Engineer: Which surface does the binder cover? The target is a DUF4440 domain-containing protein, and the binder is an antibody Fv with a heavy chain (HC) and a light chain (LC), each numbered sequentially from its first residue.
Target sequence: MSNQMDQAIQSVIDLHVLIENVFTGKNAEQSLSPLLDSFDQNFKMVTVQGHSIGFAEVNSLFSQNIGKKPSLKINIIKNTALYEFENYCWVQYQEHQQTDETETVRTSTACIRVEDKKCSWVYLHETLVPSS
Starting binder: VH: DVQLQESGPSLVKPSQTLSLTCSVTGDSSRSGLWSWIRKFPGNRLEYMGYVFIGGSTYYNPSLKSRISITRDTSKNQYYLDLNSVTTEDTATYYCANGNGDYWGQGTLVTVSA VL: DIVLTQSPATLSVTPGNSVSLSCRASQSVYLVLHWYQQKSHESPRLLIKYASTRISGIPSRFSGSGSGTDFTLSINSVETEDFGMYFCQQDVTPNDTFGGGTKLEIK

Analyst: It covers a helix near the target's N-terminus, neighbouring strands, and the C-terminal tail. LC lies over the helix: Tyr30, Leu31, Val32 and Tyr50 meet target Met5, Asp6, Ile9 and Ile13. HC covers the strands, with Leu33 on target Ile77 and Lys78 and Tyr50 also on Lys78. LC Asp96 forms a salt bridge with that lysine. Both the structures and the effects discussed here are computed, judged at the modelled interface, and not measured.

Engineer: Start with HC S28G/LC Y30N/LC Y50H. HC Ser28 lies lightly near target Lys73 and Gln98. LC Tyr30 covers Met5, Ile9 and Ala81, while LC Tyr50 covers Ile9, Ile13 and Asn79. With this variant, does the binder become less sticky toward the target?

Analyst: Yes, it is predicted to be far less sticky, so the parent stays. The model finds no reliable placement for the new residues. A likely reason is the loss of two broad aromatic side chains from a greasy patch, though the three replacements are not separated.

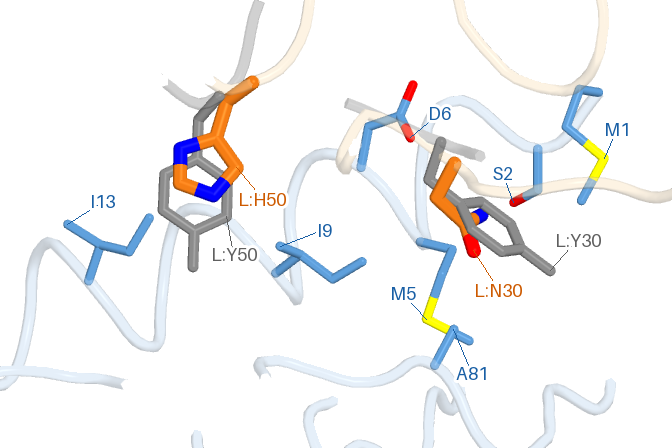
Close-up of LC Y30N and Y50H near target Met5, Ile9, Ile13 and Ala81, with old side chains gray, new ones orange and target residues blue. These views use one predicted model apiece and draw its polar contacts as dashes; only those that persist from model to model count as bonds in the text.

Engineer: Next is HC F52T/LC L31N. HC Phe52, in the second heavy loop, touches target Gln94 and Val105. LC Leu31 sits on Asp6 and Ile9, and its backbone hydrogen-bonds to Asp6. Is the predicted binding lower or higher?

Analyst: Much lower, and the parent is kept. Again the contacts cannot be placed with confidence. Polar asparagine probably suits the surface beside Ile9 less well than leucine, but the threonine may contribute too.

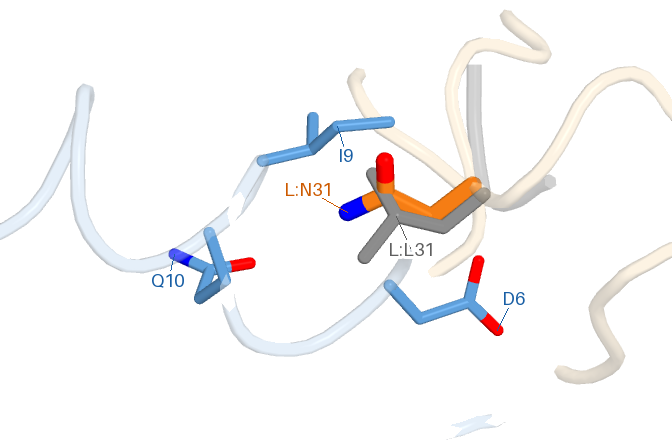
Close-up of LC L31N near target Asp6, Ile9 and Gln10.

Engineer: Now HC G32V/S56K. Gly32 lies lightly near target Ile77, His96 and Val105; Ser56 has no steady contact. We are deciding which designs to keep: should this variant bind worse than the parent?

Analyst: Yes, far worse by prediction, so neither replacement is carried forward. No dependable new contacts emerge. Valine's added bulk at a close-fitting glycine may be the problem, although the lysine cannot be excluded.

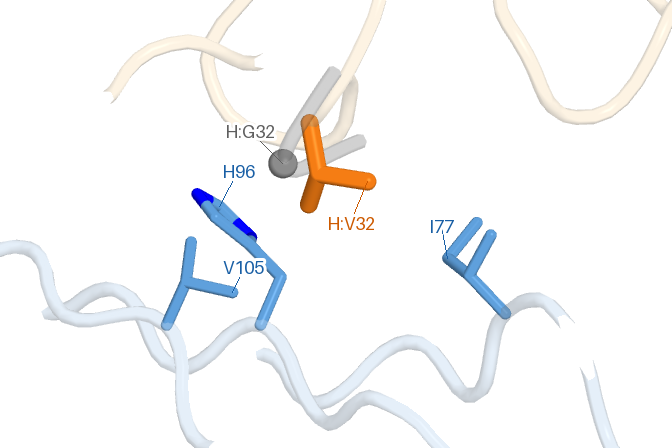
Close-up of HC G32V near target Ile77, His96 and Val105.

Engineer: Consider LC L31F/P94E. Leu31 still has its contacts with target Asp6 and Ile9, and Pro94 has no steady partner. Does this variant make the binder less sticky?

Analyst: Yes, the model expects a large loss, and the parent stands. The new side chains have no trustworthy positions. Phenylalanine is greasy like leucine but larger, so size may matter here; the added glutamate leaves that uncertain.

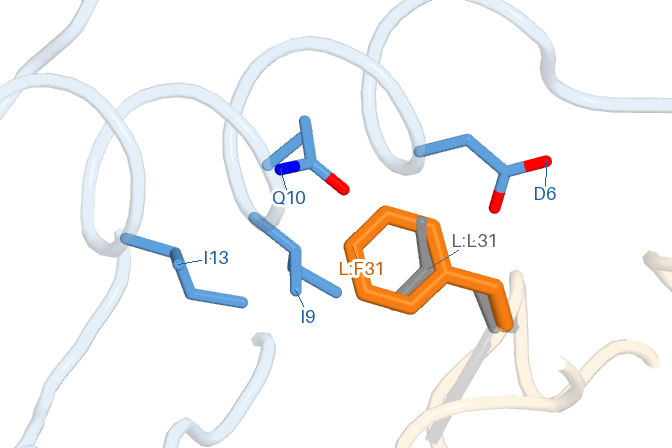
Close-up of LC L31F near target Asp6, Ile9, Gln10 and Ile13.

Engineer: What about HC L33S/LC L31W? HC Leu33 rests on target Ile77 and Lys78, and LC Leu31 on Asp6 and Ile9. Is predicted binding higher or lower after the change?

Analyst: Far lower; the parent remains. The model gives no reliable contacts for either replacement. Serine offers less greasy surface and tryptophan is much bulkier than leucine, so either could plausibly hurt.

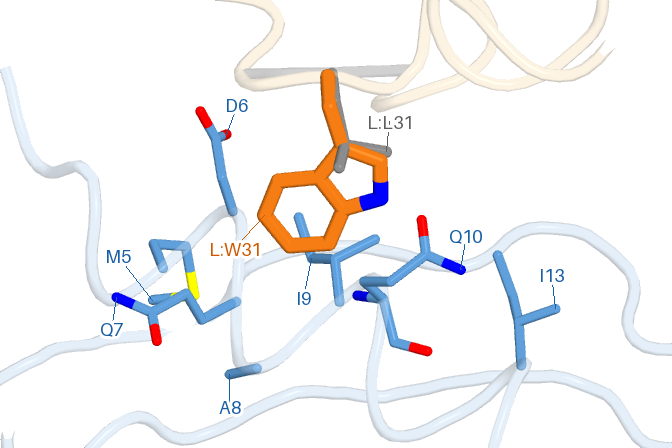
Close-up of LC L31W near target Met5, Asp6, Ile9, Gln10 and Ile13.

Engineer: Take HC R30L/F52N. Arg30 forms a salt bridge with target Glu20, lies against Lys73, and hydrogen-bonds through its backbone to Asn75. Phe52 touches Gln94 and Val105. Should the variant bind worse than the parent?

Analyst: No, it is predicted to bind better, and both replacements enter the new parent. Leu30 now makes a backbone hydrogen bond to target His96, while Asn52 only comes near Val129. HC Gly54 loses its backbone hydrogen bond to Ser132. These contacts do not explain the gain.

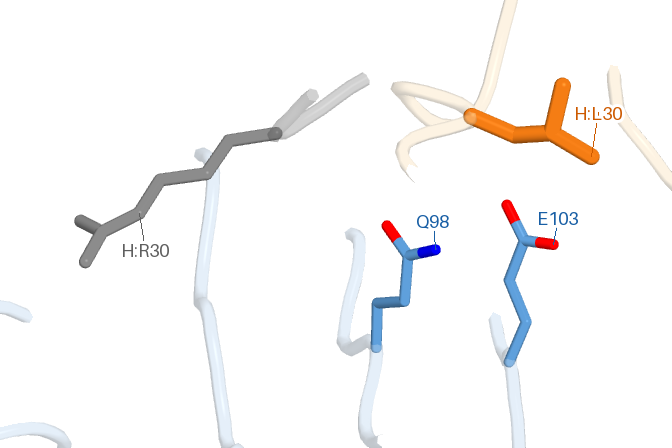
Close-up of HC R30L near target Gln98 and Glu103.

Engineer: From that parent, try HC L30T/LC Y50W. HC Leu30 has the backbone hydrogen bond to target His96, and LC Tyr50 covers Ile9, Ile13 and Asn79. Does the binder become less sticky?

Analyst: Yes, far less sticky in the prediction, so the parent is unchanged. Neither new residue settles into a credible contact. Tryptophan may be too large for the space tyrosine fills, but the threonine's share is unknown.

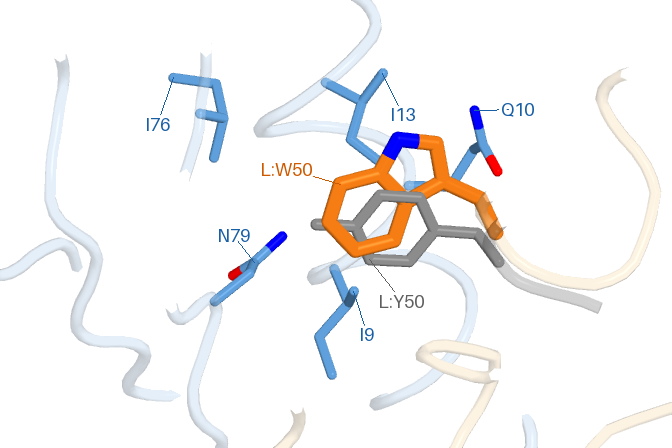
Close-up of LC Y50W near target Ile9, Gln10, Ile13, Ile76 and Asn79.

Engineer: Next, HC D101E/LC L31I/LC P94D. HC Asp101 has no steady contact. LC Leu31 holds Asp6 and Ile9, and LC Pro94 lies lightly near target Lys78. Is predicted binding lower or higher?

Analyst: Higher, and all three replacements join the parent. LC Ile31 touches Asp6, Ile9 and Gln10, without the earlier backbone hydrogen bond. LC Asp94 stays lightly near Lys78, where its negative charge may help; HC Glu101 still has no steady partner. HC Ile53 loses contact with Thr104, and HC Asn99 with Asn75. The gain cannot be assigned to one replacement.

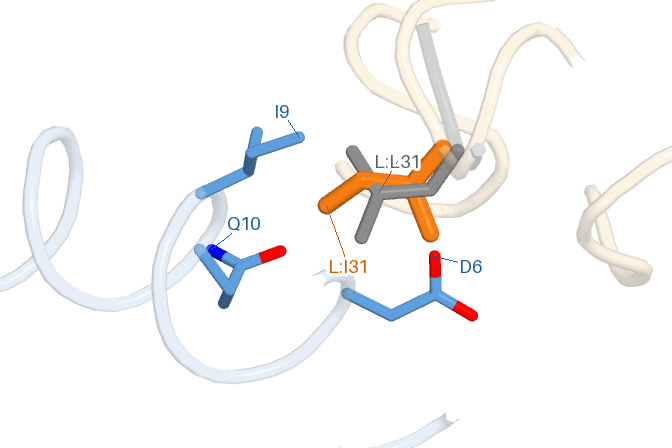
Close-up of LC L31I near target Asp6, Ile9 and Gln10.

Engineer: Now HC L30R/N52L, which restores the original arginine. Leu30 lies lightly near target His96 and Gln98, and Asn52 near Val129. For deciding what to keep, should this bind worse than the parent?

Analyst: No, better by prediction, so Arg30 and Leu52 are carried forward. Arg30's backbone hydrogen-bonds to target Asn75, though its side chain sits near the like-charged Lys73. Leu52 lies lightly near Ile77, Gln94 and Val129, while HC Leu33 loses contact with Lys78. This mixed picture does not clearly explain the gain.

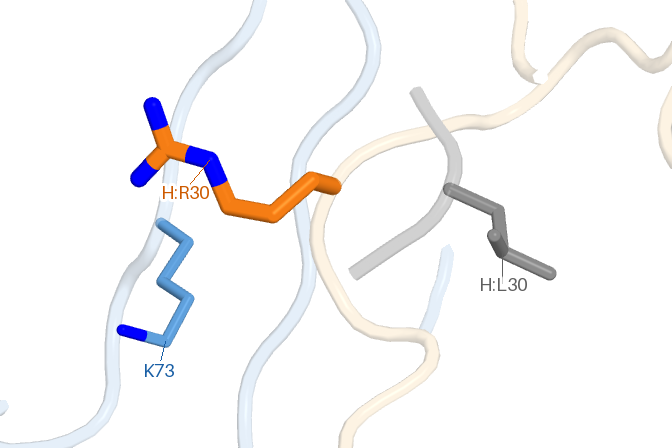
Close-up of HC L30R near target Lys73.

Engineer: On this parent, consider LC Y50F/V92Y. Tyr50 covers target Ile9, Ile13 and Asn79; Val92 makes a backbone hydrogen bond to Thr80. Does the variant become less sticky?

Analyst: Yes, the prediction is plainly less sticky, and the parent stays. Phe50 keeps only Ile13. Tyr92 touches Thr80, and its side chain hydrogen-bonds to the backbone of Ala81. LC Asp91 gains a backbone hydrogen bond to Lys78, but LC Val32 loses Ile9 and HC Tyr50 loses Lys78. The reduced contact with the helix may outweigh the new hydrogen bonds.

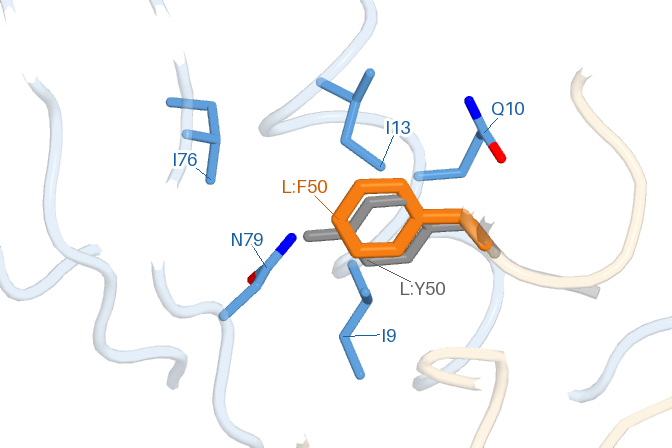
Close-up of LC Y50F near target Ile9, Gln10, Ile13, Ile76 and Asn79.

Engineer: How about LC Y30W/D91E? Tyr30 covers target Met5, Ile9 and Ala81, and Asp91 lies lightly near Ile77 and Lys78. Is predicted binding higher or lower?

Analyst: Lower, so the parent is retained. Trp30 keeps all three of tyrosine's contacts, and Glu91 even forms a salt bridge with Lys78. HC Arg30 no longer sits close to Lys73. Nothing in these contacts accounts for the loss.

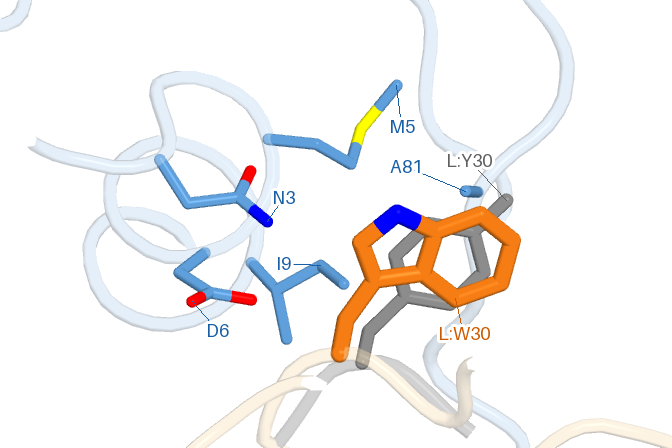
Close-up of LC Y30W near target Asn3, Met5, Asp6, Ile9 and Ala81.

Engineer: Then HC S31G/HC G54A/LC I31Y. HC Ser31 is lightly near target His96 and Glu103, HC Gly54 near Pro130, Ser131 and Ser132. LC Ile31 touches Asp6, Ile9 and Gln10. Should this variant bind worse than the parent?

Analyst: Yes, far worse by prediction; nothing is carried forward. The model cannot place the replacements reliably. Tyrosine is larger and more polar than isoleucine, which may disturb the helix contact, but the two heavy-chain changes could also matter.

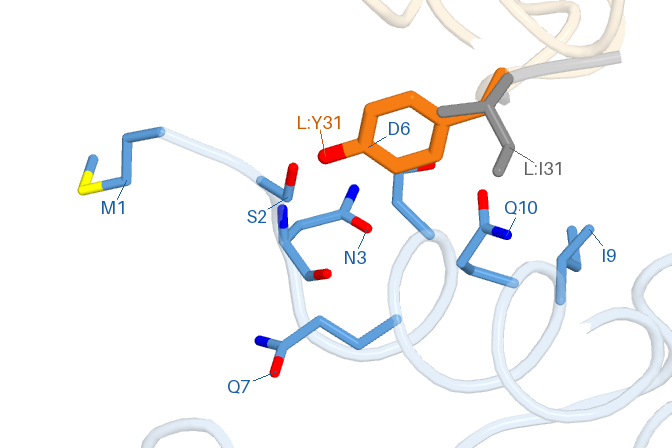
Close-up of LC I31Y near target Met1, Asp6, Ile9 and Gln10.

Engineer: Try HC S29D/LC Y30S. HC Ser29 lies lightly near target His96 and Gln98, and LC Tyr30 covers Met5, Ile9 and Ala81. Does this make the binder less sticky?

Analyst: Yes, much less sticky in the prediction, and the parent holds. HC Asp29 keeps the same light contacts. LC Ser30 hydrogen-bonds to target Asp6 but gives up Met5, Ile9 and Ala81. Losing that broad greasy contact is the likelier cause, though the aspartate is not ruled out.

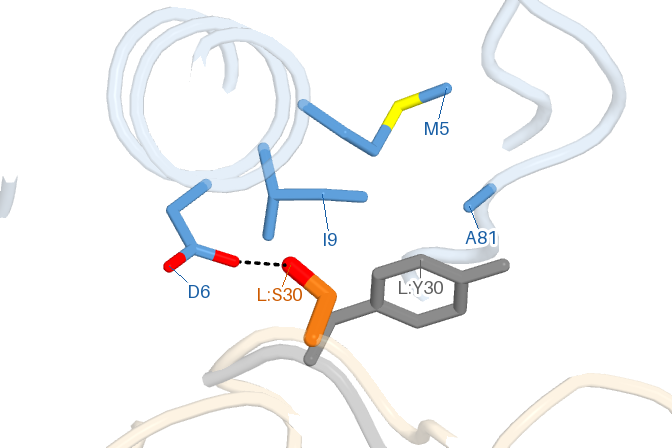
Close-up of LC Y30S near target Met5, Asp6, Ile9 and Ala81.

Engineer: Next, HC R30S/I53V. Arg30 sits near target Lys73 and makes a backbone hydrogen bond to Asn75; Ile53 touches Glu103, Thr104 and Val105. Is predicted binding lower or higher?

Analyst: Neither; it is essentially the same, and the parent is not replaced. Ser30 hydrogen-bonds to Glu103, while Val53 keeps Glu103 and Val105 but drops Thr104. HC Ser31 now touches Asn75. HC Gly54 gains a backbone-to-backbone hydrogen bond with Ser132, and HC Arg71's side chain bonds to that residue's backbone. These gains may offset the losses.

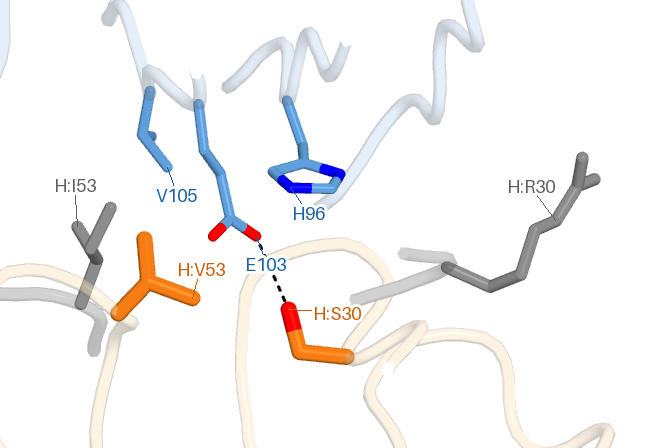
Close-up of HC R30S and I53V near target His96, Glu103 and Val105.

Engineer: Consider HC Y50F/LC D91I. HC Tyr50 rests on target Lys78, and LC Asp91 lies lightly near Ile77 and Lys78. Should the variant bind worse than the parent?

Analyst: Yes, far worse by prediction, so the parent stays. No reliable contacts are found for the replacements. The pair removes a hydroxyl and a negative charge near a lysine, which may explain the loss, but not which change matters more.

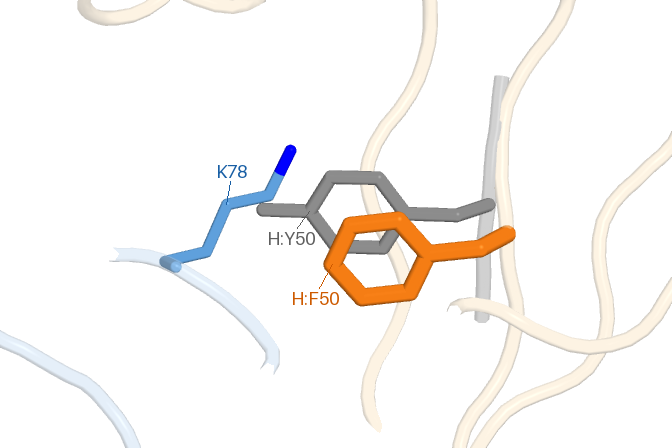
Close-up of HC Y50F near target Lys78.

Engineer: And HC G32Y/I53V/G54I? Gly32 lies lightly near target Ile77, His96, Glu103 and Val105. Ile53 touches Glu103, Thr104 and Val105, and Gly54 is near Pro130, Ser131 and Ser132. Does the binder become less sticky?

Analyst: Yes, less sticky by prediction, and the parent remains. Tyr32 reaches Asn75, Ile77 and His96; Val53 keeps only Glu103. Ile54 touches Val105, Val129 and Ser131, with backbone hydrogen bonding to Ser132. The added contacts do not explain the loss; the bulk replacing two glycines may carry a cost they do not show.

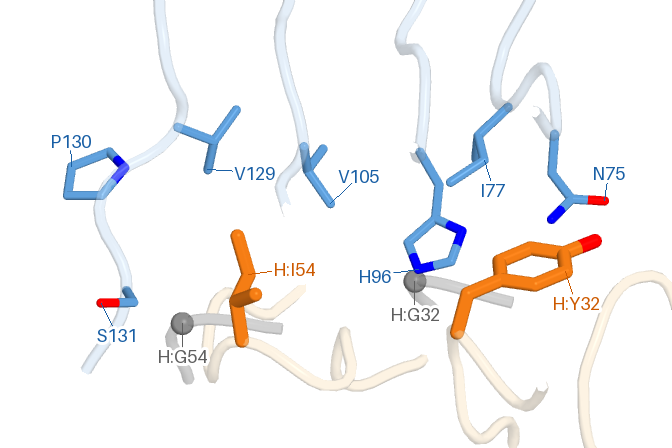
Close-up of HC G32Y and G54I near target Asn75, Ile77, His96, Val105, Val129, Pro130 and Ser131.

Engineer: Which design is best overall?

Analyst: The parent established by HC L30R/N52L, predicted to bind far better than the start. Relative to the start it carries HC F52L/D101E and LC L31I/P94D; HC Arg30 is back to the original residue.
Best design: VH: DVQLQESGPSLVKPSQTLSLTCSVTGDSSRSGLWSWIRKFPGNRLEYMGYVLIGGSTYYNPSLKSRISITRDTSKNQYYLDLNSVTTEDTATYYCANGNGEYWGQGTLVTVSA VL: DIVLTQSPATLSVTPGNSVSLSCRASQSVYIVLHWYQQKSHESPRLLIKYASTRISGIPSRFSGSGSGTDFTLSINSVETEDFGMYFCQQDVTDNDTFGGGTKLEIK

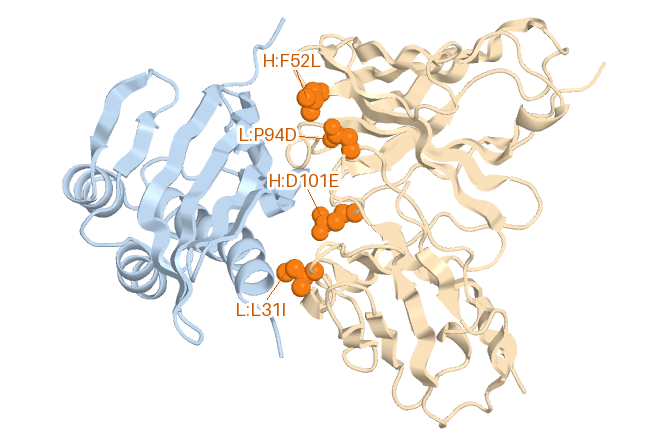
The whole final complex, with the target pale blue, the binder pale orange, and side chains that differ from the start shown as orange spheres.

Engineer: What does this target want from a binder?

Analyst: The predictions favor a greasy, well-fitted light-chain surface over the helix. At LC 31, leucine or isoleucine suits Asp6 and Ile9; every variant with asparagine, phenylalanine, tryptophan or tyrosine there fares far worse. Tyrosine is the favored choice at LC 30 and LC 50. Small or polar replacements accompany large losses, and even aromatic substitutes accompany poorer predictions.

Around Lys78, they favor keeping HC Tyr50 and the acidic LC Asp96, with LC Asp94 a possible help. HC Leu33 supplies greasy contact to Ile77. HC Gly32 is best left small, since both bulkier variants lose. HC 30 and HC 52 are more forgiving: arginine, leucine and serine at 30, and phenylalanine, asparagine and leucine at 52, all appear in viable designs. HC Ile53 may tolerate valine.

Avoid trading the helix-facing aromatics for isolated hydrogen bonds, or counting extra contacts as proof of improvement. Since every variant combines replacements, these position-by-position lessons remain tentative.